# Nanobody substitutions against an antibiotic biosynthesis monooxygenase

The site on this antibiotic biosynthesis monooxygenase from Alphaproteobacteria mixes glutamates and basic residues with aromatic and aliphatic side chains, spread over helices, loops and a strand edge. A nanobody must cover the nonpolar surface while finding partners for the charges and backbone groups it buries. All structures and binding outcomes here are computational predictions, and none has been measured.

Target sequence: MYKFIITIDCEPGTRARILARAPEAQKATRSEPGCLEYDFYACTDNPDRLVFVEAWIDEAAHAFHMEQAHTKSFISYHEQFHERFSFETINVAGSGRDEEQDHDD

Starting nanobody: QVQLQESGGGLVQAGGSLRLSCAASGRTHLIFDMGWFRQAPGKEREFVATVNRYTGRTVYADFVKGRFTLSRDNAKNMVYLQMNSLKPEDTAVYYCGASNISAREIRKSDIAYWGQGTQVTVSS

Predicted starting complex, target first:
Amino acid sequence: MYKFIITIDCEPGTRARILARAPEAQKATRSEPGCLEYDFYACTDNPDRLVFVEAWIDEAAHAFHMEQAHTKSFISYHEQFHERFSFETINVAGSGRDEEQDHDD
Amino acid sequence: QVQLQESGGGLVQAGGSLRLSCAASGRTHLIFDMGWFRQAPGKEREFVATVNRYTGRTVYADFVKGRFTLSRDNAKNMVYLQMNSLKPEDTAVYYCGASNISAREIRKSDIAYWGQGTQVTVSS
């Protein structure tokens, strides 16, 4: 399983624009082979922070997702509103920004 | 695990041009921002330019002032820094950097992977 958390710090007043597109993004993504979770969360006490959690059967399923037209379109849309976008994987051990496992070519 | 390999550094006279290249290999789907930092002797490593590999949006340091252009070739996982109108002040080791973060102001601490660096020397 390949799971990660994405945090978006939005420009003031723009989180709602991203969330308005979330149902369409969820429907398209959840229909993809190997998608296990694709959920959006609004921070309750920071109106400019959005978090979403993704889980995929493996890294290859996520790589396929990143190549899809609907994914690229949605990223292009929400990037215009965020000041910062971070991606953090959830692993059993030795996880983080430094990958410890070899990935096959 | 991501490896970065720079090339294209060298010696050039003031007013000249150089093109730096950086190739990414390994788990490159983990990279969102990729670009260049530089470090002159006795100075902190400083931001030059980055590009978001999915959208192509570029960010440049103020001192670039249109003299440097960052471009990418996604099929080859490459980024290029075209440096024109070079000045002696541009003399530094240039490092390719890659991050799991995309930001309007990417910081040195945000960089997850560094290349070995390539020397750029601009003579007066």

Numbering is sequential along each chain rather than by an antibody scheme. In the starting model, CDR1 meets target Glu59, Met66, Phe85 and Phe87, CDR2 gathers around target Glu79, and CDR3 runs along the target strand from Glu83 to Phe87. Each candidate is made from and compared with the parent, the best design so far. All substitutions are in the binder.

1. N100E with S109E is predicted to destabilize the complex, and the model cannot place the candidate reliably. Binder Asn100 packs on target Phe87 and hydrogen-bonds to its backbone, whereas Ser109 has no steady contact. A carboxylate beside that ring may be costly, although the two substitutions cannot be separated.

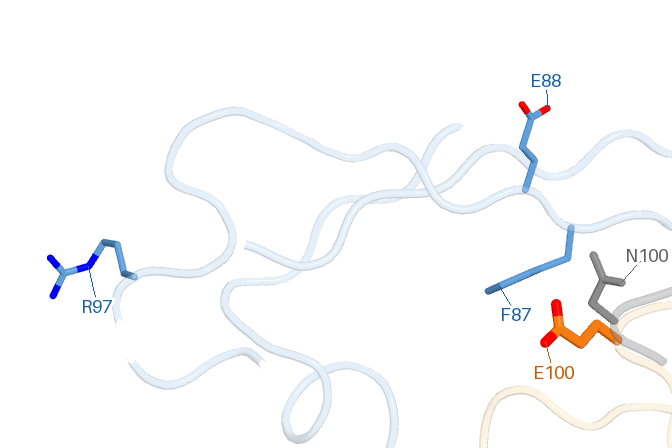
N100E near target Phe87, Glu88 and Arg97, with the old side chain gray, the new one orange and target residues blue. Each close-up shows one of several predicted models, with close polar atoms joined by dashes; the text goes by what most predictions agree on, which may be fewer bonds.

2. L30K with A112V gives weaker predicted binding and no dependable pose. Binder Leu30 lies against target Phe87, while Ala112 makes no lasting contact. Replacing a nonpolar contact with a charge is a plausible cause, but an indirect effect of valine is not excluded.

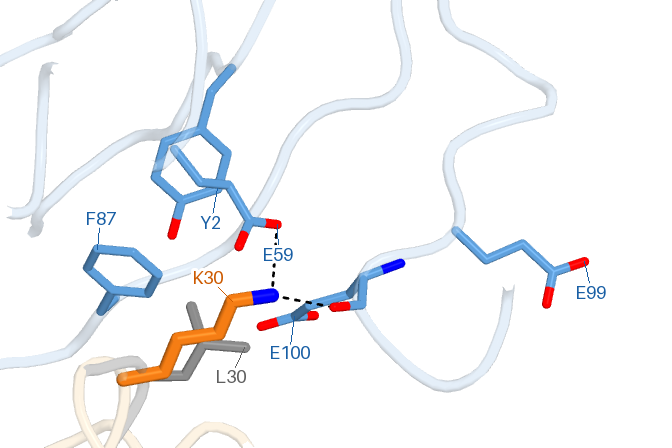
L30K with target Tyr2, Glu59 and Phe87.

3. R57F, I101F and R104N together are predicted to be strongly deleterious, leaving the binding geometry unresolved. In the parent, binder Arg57 and Arg104 form salt bridges with target Glu79 and Glu11, respectively, and Ile101 rests on target Arg84 and Ser86. The candidate removes both positive charges and adds bulk beside the strand, any of which could contribute.

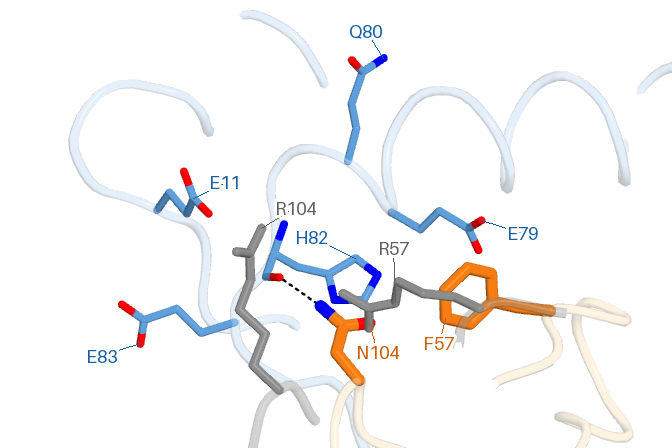
R104N and R57F with target Glu11, Glu79 and Glu83.

4. T55G with R104K is predicted to stabilize the complex. Binder Thr55 hydrogen-bonds to target Glu79, which glycine only grazes, but the backbone of binder Arg53 now bonds to that glutamate. Lys104 keeps the arginine's salt bridge to target Glu11 and its backbone pairing with Glu83, adds a salt bridge to Glu83, and loses the bond to the Gln80 backbone. Binder His29 and Tyr54 gain packing on target Met66 and Lys72, respectively, while Asn100 gives up its bonds to target Phe87. Glycine may let CDR2 settle around Glu79, though neither substitution is isolated. This candidate becomes the parent.

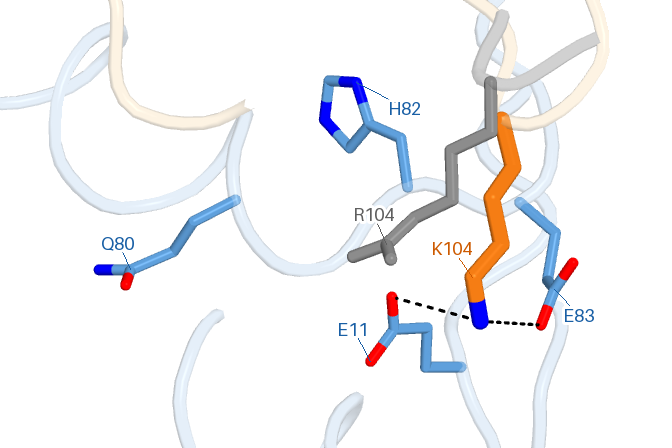
R104K with target Glu11, Gln80, His82 and Glu83.

5. With Y54R, R57K and A103P, the nanobody is much less likely to bind, by the model, and no credible pose emerges. Binder Tyr54 covers target Lys72, Ile75, Ser76 and Glu79, Arg57 bonds to the target His82 backbone, and Ala103 packs on target Arg84. Arginine at 54 would bring a positive charge near Lys72, and proline could distort the CDR3 backbone where it pairs with the strand.

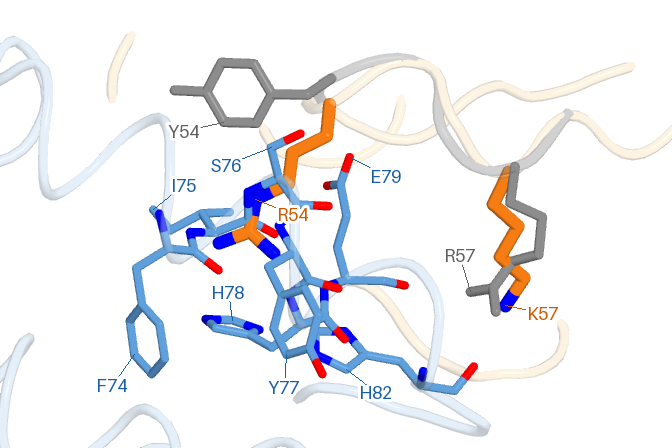
Y54R and R57K laid onto the parent's pose, with target Ile75, Ser76, Glu79 and His82.

6. H29V with A103H is predicted to be deleterious. Binder His29 hydrogen-bonds to target Glu59 and packs on Ala63 and Met66, whereas valine holds no steady contact. His103 packs on target Arg84 as alanine does. The pose shifts: binder Ile31 and Phe32 gain contact with target Phe87, but Phe32 leaves Phe85 and the Arg53 backbone releases target Glu79. Losing the CDR1 histidine may allow this slip.

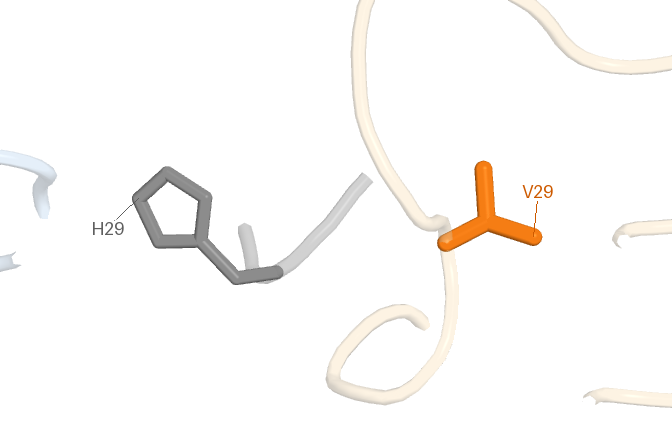
H29V with the parent laid onto the new pose, where no target residue is close enough to be drawn.

7. A103S is predicted to be neutral. Alanine's packing on target Arg84 gives way to a serine hydrogen bond with the target Glu83 backbone, and binder Asn100 regains a bond to the target Phe87 backbone. The gains seem only to offset the lost packing and the cost of desolvating a hydroxyl. The parent is retained.

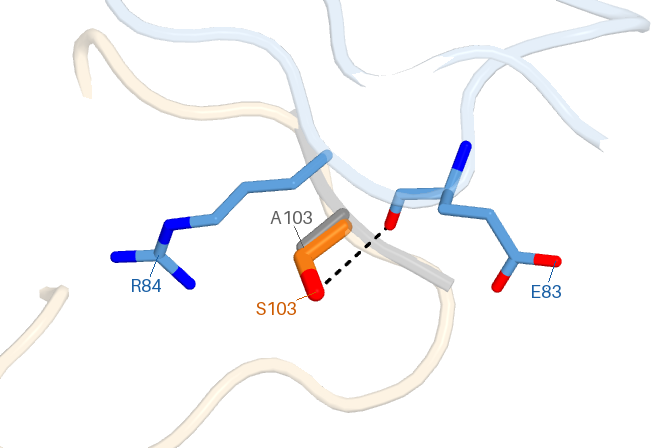
A103S with target Glu83 and Arg84.

8. N52D with I101F is predicted to destabilize the complex greatly, and the model finds no convincing arrangement. Binder Asn52 packs on target Glu79, so aspartate would set one acid against another. Phenylalanine may also be too bulky where binder Ile101 meets target Ser86.

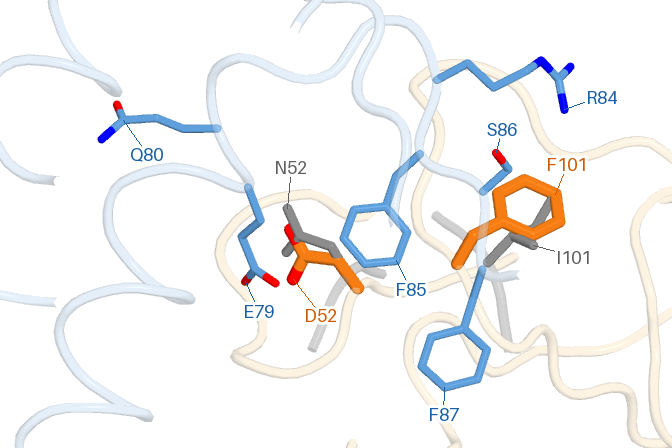
I101F and N52D with target Glu79, Arg84, Phe85 and Ser86.

9. L30D alone makes predicted binding much weaker. In this parent, binder Leu30 only brushes target Tyr2 and Glu59, while aspartate lies against target Phe87. Binder Asn100 recovers its bonds to Phe87, but the bonds from binder His29 to target Glu59 and from the Arg53 backbone to target Glu79 disappear. Together with the earlier lysine, this suggests that charge suits position 30 poorly.

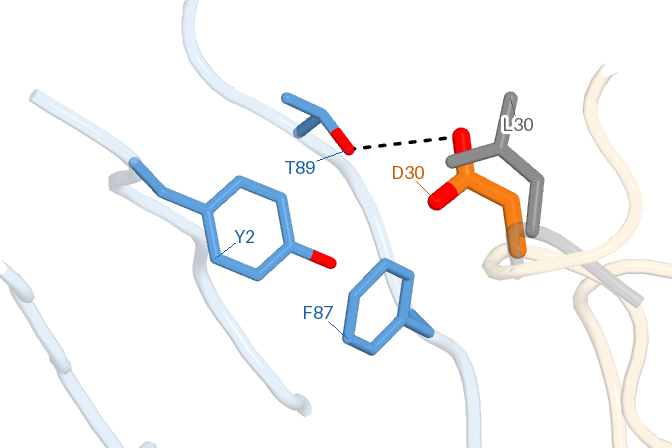
L30D with the parent laid onto the new pose, showing target Tyr2, Phe87 and Thr89.

10. F32I with S102A is predicted to be highly deleterious and yields no trustworthy pose. Binder Phe32 spans target Met66 and Phe85, and Ser102 packs on Phe85 and pairs with its backbone. Alanine could in principle keep that pairing, so the lost aromatic surface is a reasonable, though unproven, explanation.

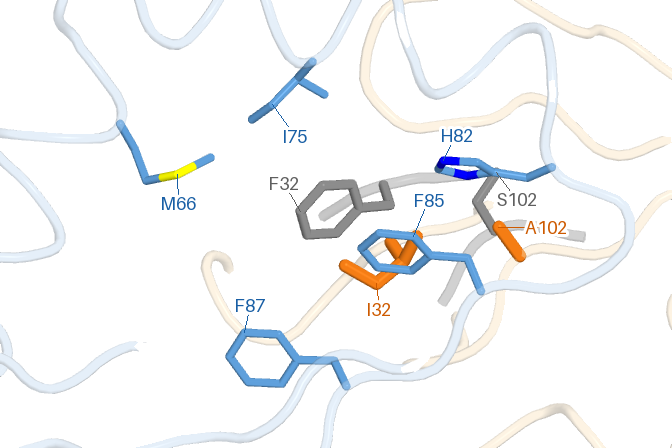
S102A and F32I with target Met66, Ile75, His82 and Phe85.

11. R27L, L30A and R107H make the nanobody far less likely to bind, by the model, with its placement uncertain. Binder Arg27 loses the charge needed for its salt bridge to target Glu59, and the marginal Leu30 is shortened. Histidine should ease the repulsion between binder Arg107 and target Arg84, but any such benefit does not rescue the combination.

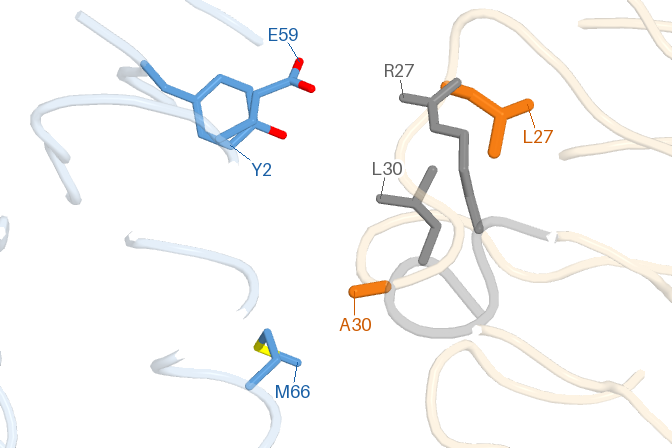
L30A and R27L with target Tyr2, Glu59 and Met66.

12. For R27V, F32K and Y54T, predicted binding is far weaker and no pose is well supported. The candidate removes the salt bridge to target Glu59, puts a charge where binder Phe32 meets target Met66 and Phe85, and takes away the ring covering the target helix from Lys72 to Glu79. Their shares of the loss are unknown.

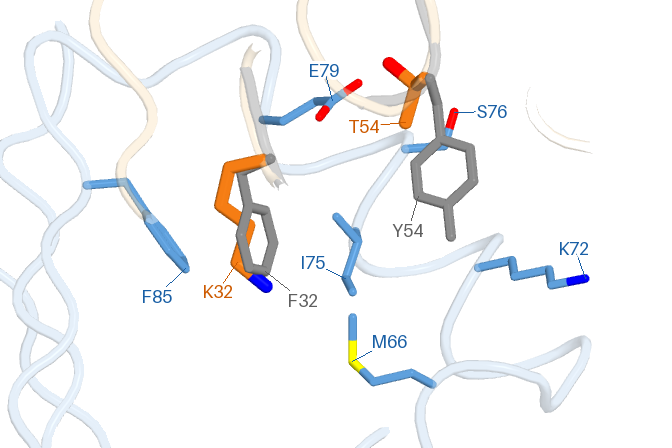
Y54T and F32K laid onto the parent's pose, with target Met66, Lys72, Ile75, Glu79 and Phe85.

13. G56D is predicted to destabilize the complex severely, and the model no longer settles on a pose. Binder Gly56 makes only glancing contact with target Glu79. Aspartate would add a like charge there, and any side chain may crowd the turn or restrict a conformation open to glycine.

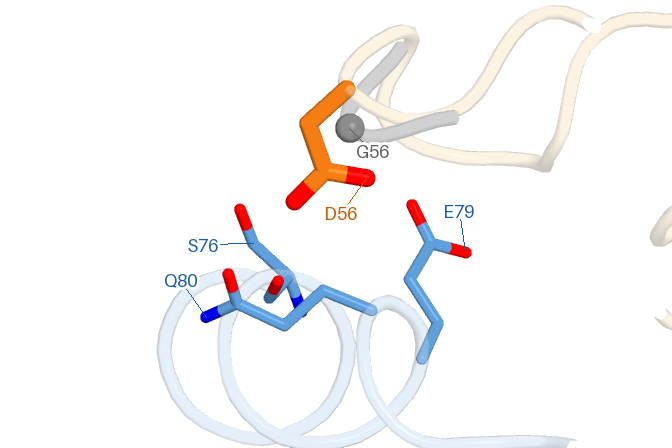
G56D laid onto the parent's pose, with target Ser76, Glu79 and Gln80.

14. S102T is predicted to be deleterious. Threonine preserves serine's packing and backbone pairing with target Phe85 and adds packing on His82, while binder Ile101 also reaches Phe85. However, binder Lys104 loses its salt bridge to target Glu11. The added methyl group may nudge CDR3 enough to outweigh the new packing.

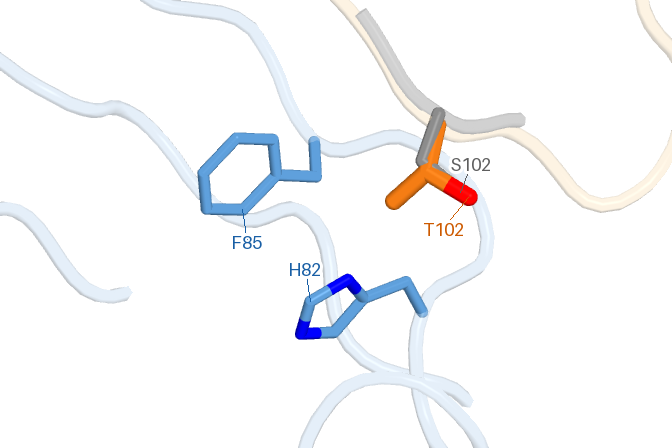
S102T with target His82 and Phe85.

15. F32I, G55S and G56R are together predicted to destabilize the complex strongly, and the interface cannot be modelled with confidence. The ring against target Met66 and Phe85 is again removed, and both glycines beside target Glu79 acquire side chains. A positive charge at 56 does not save the candidate, which is compatible with a need for glycine, although F32I confounds that inference.

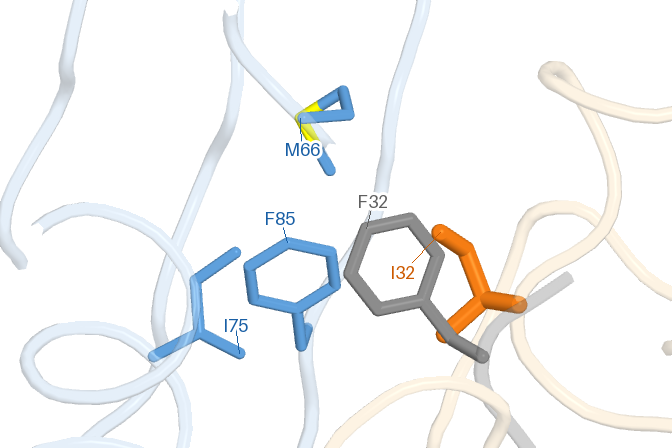
F32I with target Met66, Ile75 and Phe85.

16. With N52Y, predicted binding is stronger. Asparagine packs only on target Glu79, whereas tyrosine also packs on His82 and hydrogen-bonds to its backbone. The backbones of binder Gly55 and Gly56 now bond to target Glu79, and binder Arg57 bonds to the target Gln80 backbone. The long, neutral side chain appears to bridge to His82 and seat the turn around the glutamate. N52Y is carried forward.

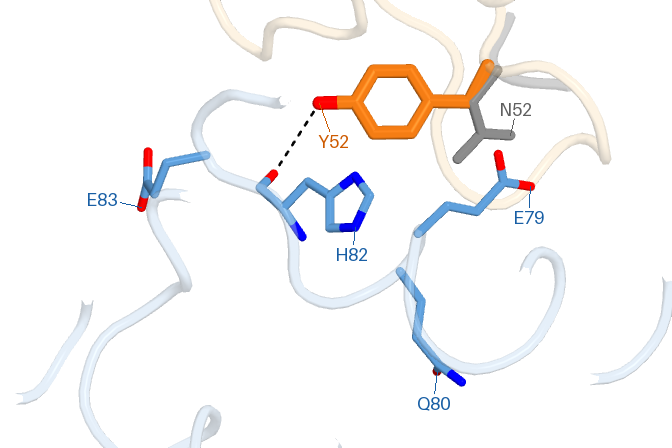
N52Y with target Glu79, Gln80, His82 and Glu83.

17. N100L, I101L and K108A together are predicted to be beneficial. Leu101 packs on target Arg84 and Ser86, where isoleucine contacts Phe85 and Ser86. Position 100 stays marginal near target Phe87, and 108 has no steady contact before or after. Binder Phe32 gains target Ile75, and Ser102 exchanges packing on target Phe85 for a hydrogen bond to His82. Binder Arg57 loses its bond to target Gln80, and Lys104 its salt bridge to target Glu83. These mixed changes do not clearly explain the gain. All three substitutions pass into the parent.

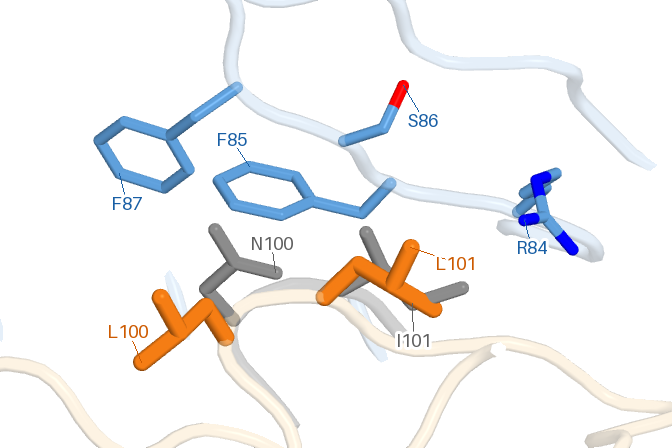
I101L and N100L with target Arg84, Phe85, Ser86 and Phe87.

18. R27N with Y52E leaves the nanobody much less likely to bind, by the model. Asn27 scarcely reaches target Glu59, so the salt bridge is gone. Glu52 hydrogen-bonds to target His82 but sits close to the like charge of Glu79, and binder Tyr54 packing and the Gly56 backbone bond to Glu79 are lost. Both substitutions plausibly contribute, despite a restored salt bridge between binder Lys104 and target Glu11.

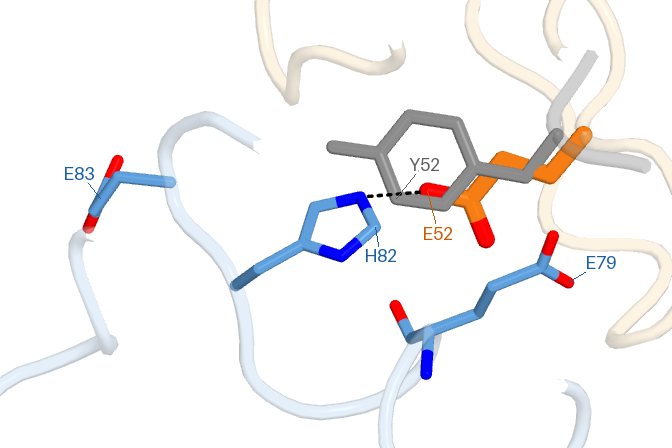
Y52E with target Glu79, His82 and Glu83.

19. Y52T is predicted to be strongly deleterious. Threonine packs on and hydrogen-bonds to target Glu79 but lacks tyrosine's contacts with His82. Binder Arg53 and Tyr54 gain contacts with target Met66, while Phe32 loses target Ile75 and Leu101 loses target Arg84 and Ser86. Because threonine is uncharged, the result suggests that position 52 needs reach as well as freedom from repulsion.

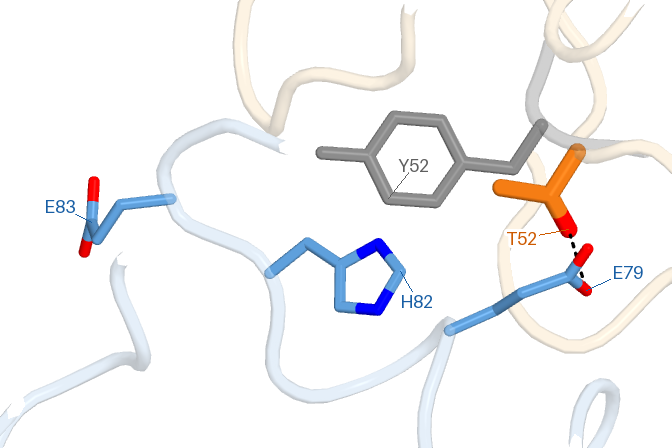
Y52T with target Glu79, His82 and Glu83.

The best design overall is candidate 17, which carries N52Y, T55G, N100L, I101L, R104K and K108A. Its interface is modelled with confidence, and its predicted binding is far stronger than that of the starting nanobody.

Final nanobody: QVQLQESGGGLVQAGGSLRLSCAASGRTHLIFDMGWFRQAPGKEREFVATVYRYGGRTVYADFVKGRFTLSRDNAKNMVYLQMNSLKPEDTAVYYCGASLLSAKEIRASDIAYWGQGTQVTVSS

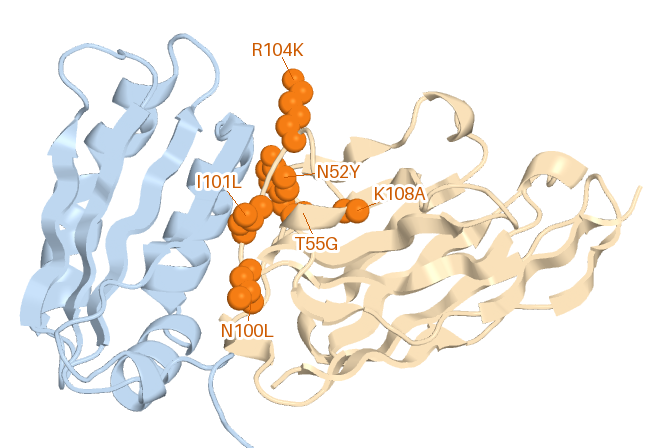
The final complex, with the target pale blue, the binder pale orange and side chains that differ from the start as orange spheres.

The predictions favor a CDR2 that surrounds target Glu79 with backbone hydrogen bonds from binder positions 53 to 56. This goes with glycines at 55 and 56, Tyr54 lying along the helix, and Tyr52 and Arg57 reaching target His82. Single substitutions support Tyr52 and Gly56 most directly. In CDR1, the favored residues are Phe32 against target Met66, Ile75 and Phe85, Arg27 opposite target Glu59, and His29 near target Ala63, although these preferences rest on combined substitutions.

Along the target strand, the predictions favor an aliphatic side chain at binder position 101, serine at 102, a small residue at 103 and a basic one at 104, with the backbone paired to target Glu83 and Phe85 and binder Asp110 meeting target Arg84. They disfavor acids near target Glu79, charge at binder position 30, a short side chain at 52, added bulk at 102 and, less certainly, phenylalanine at 101 or loss of the rings at 32 and 54.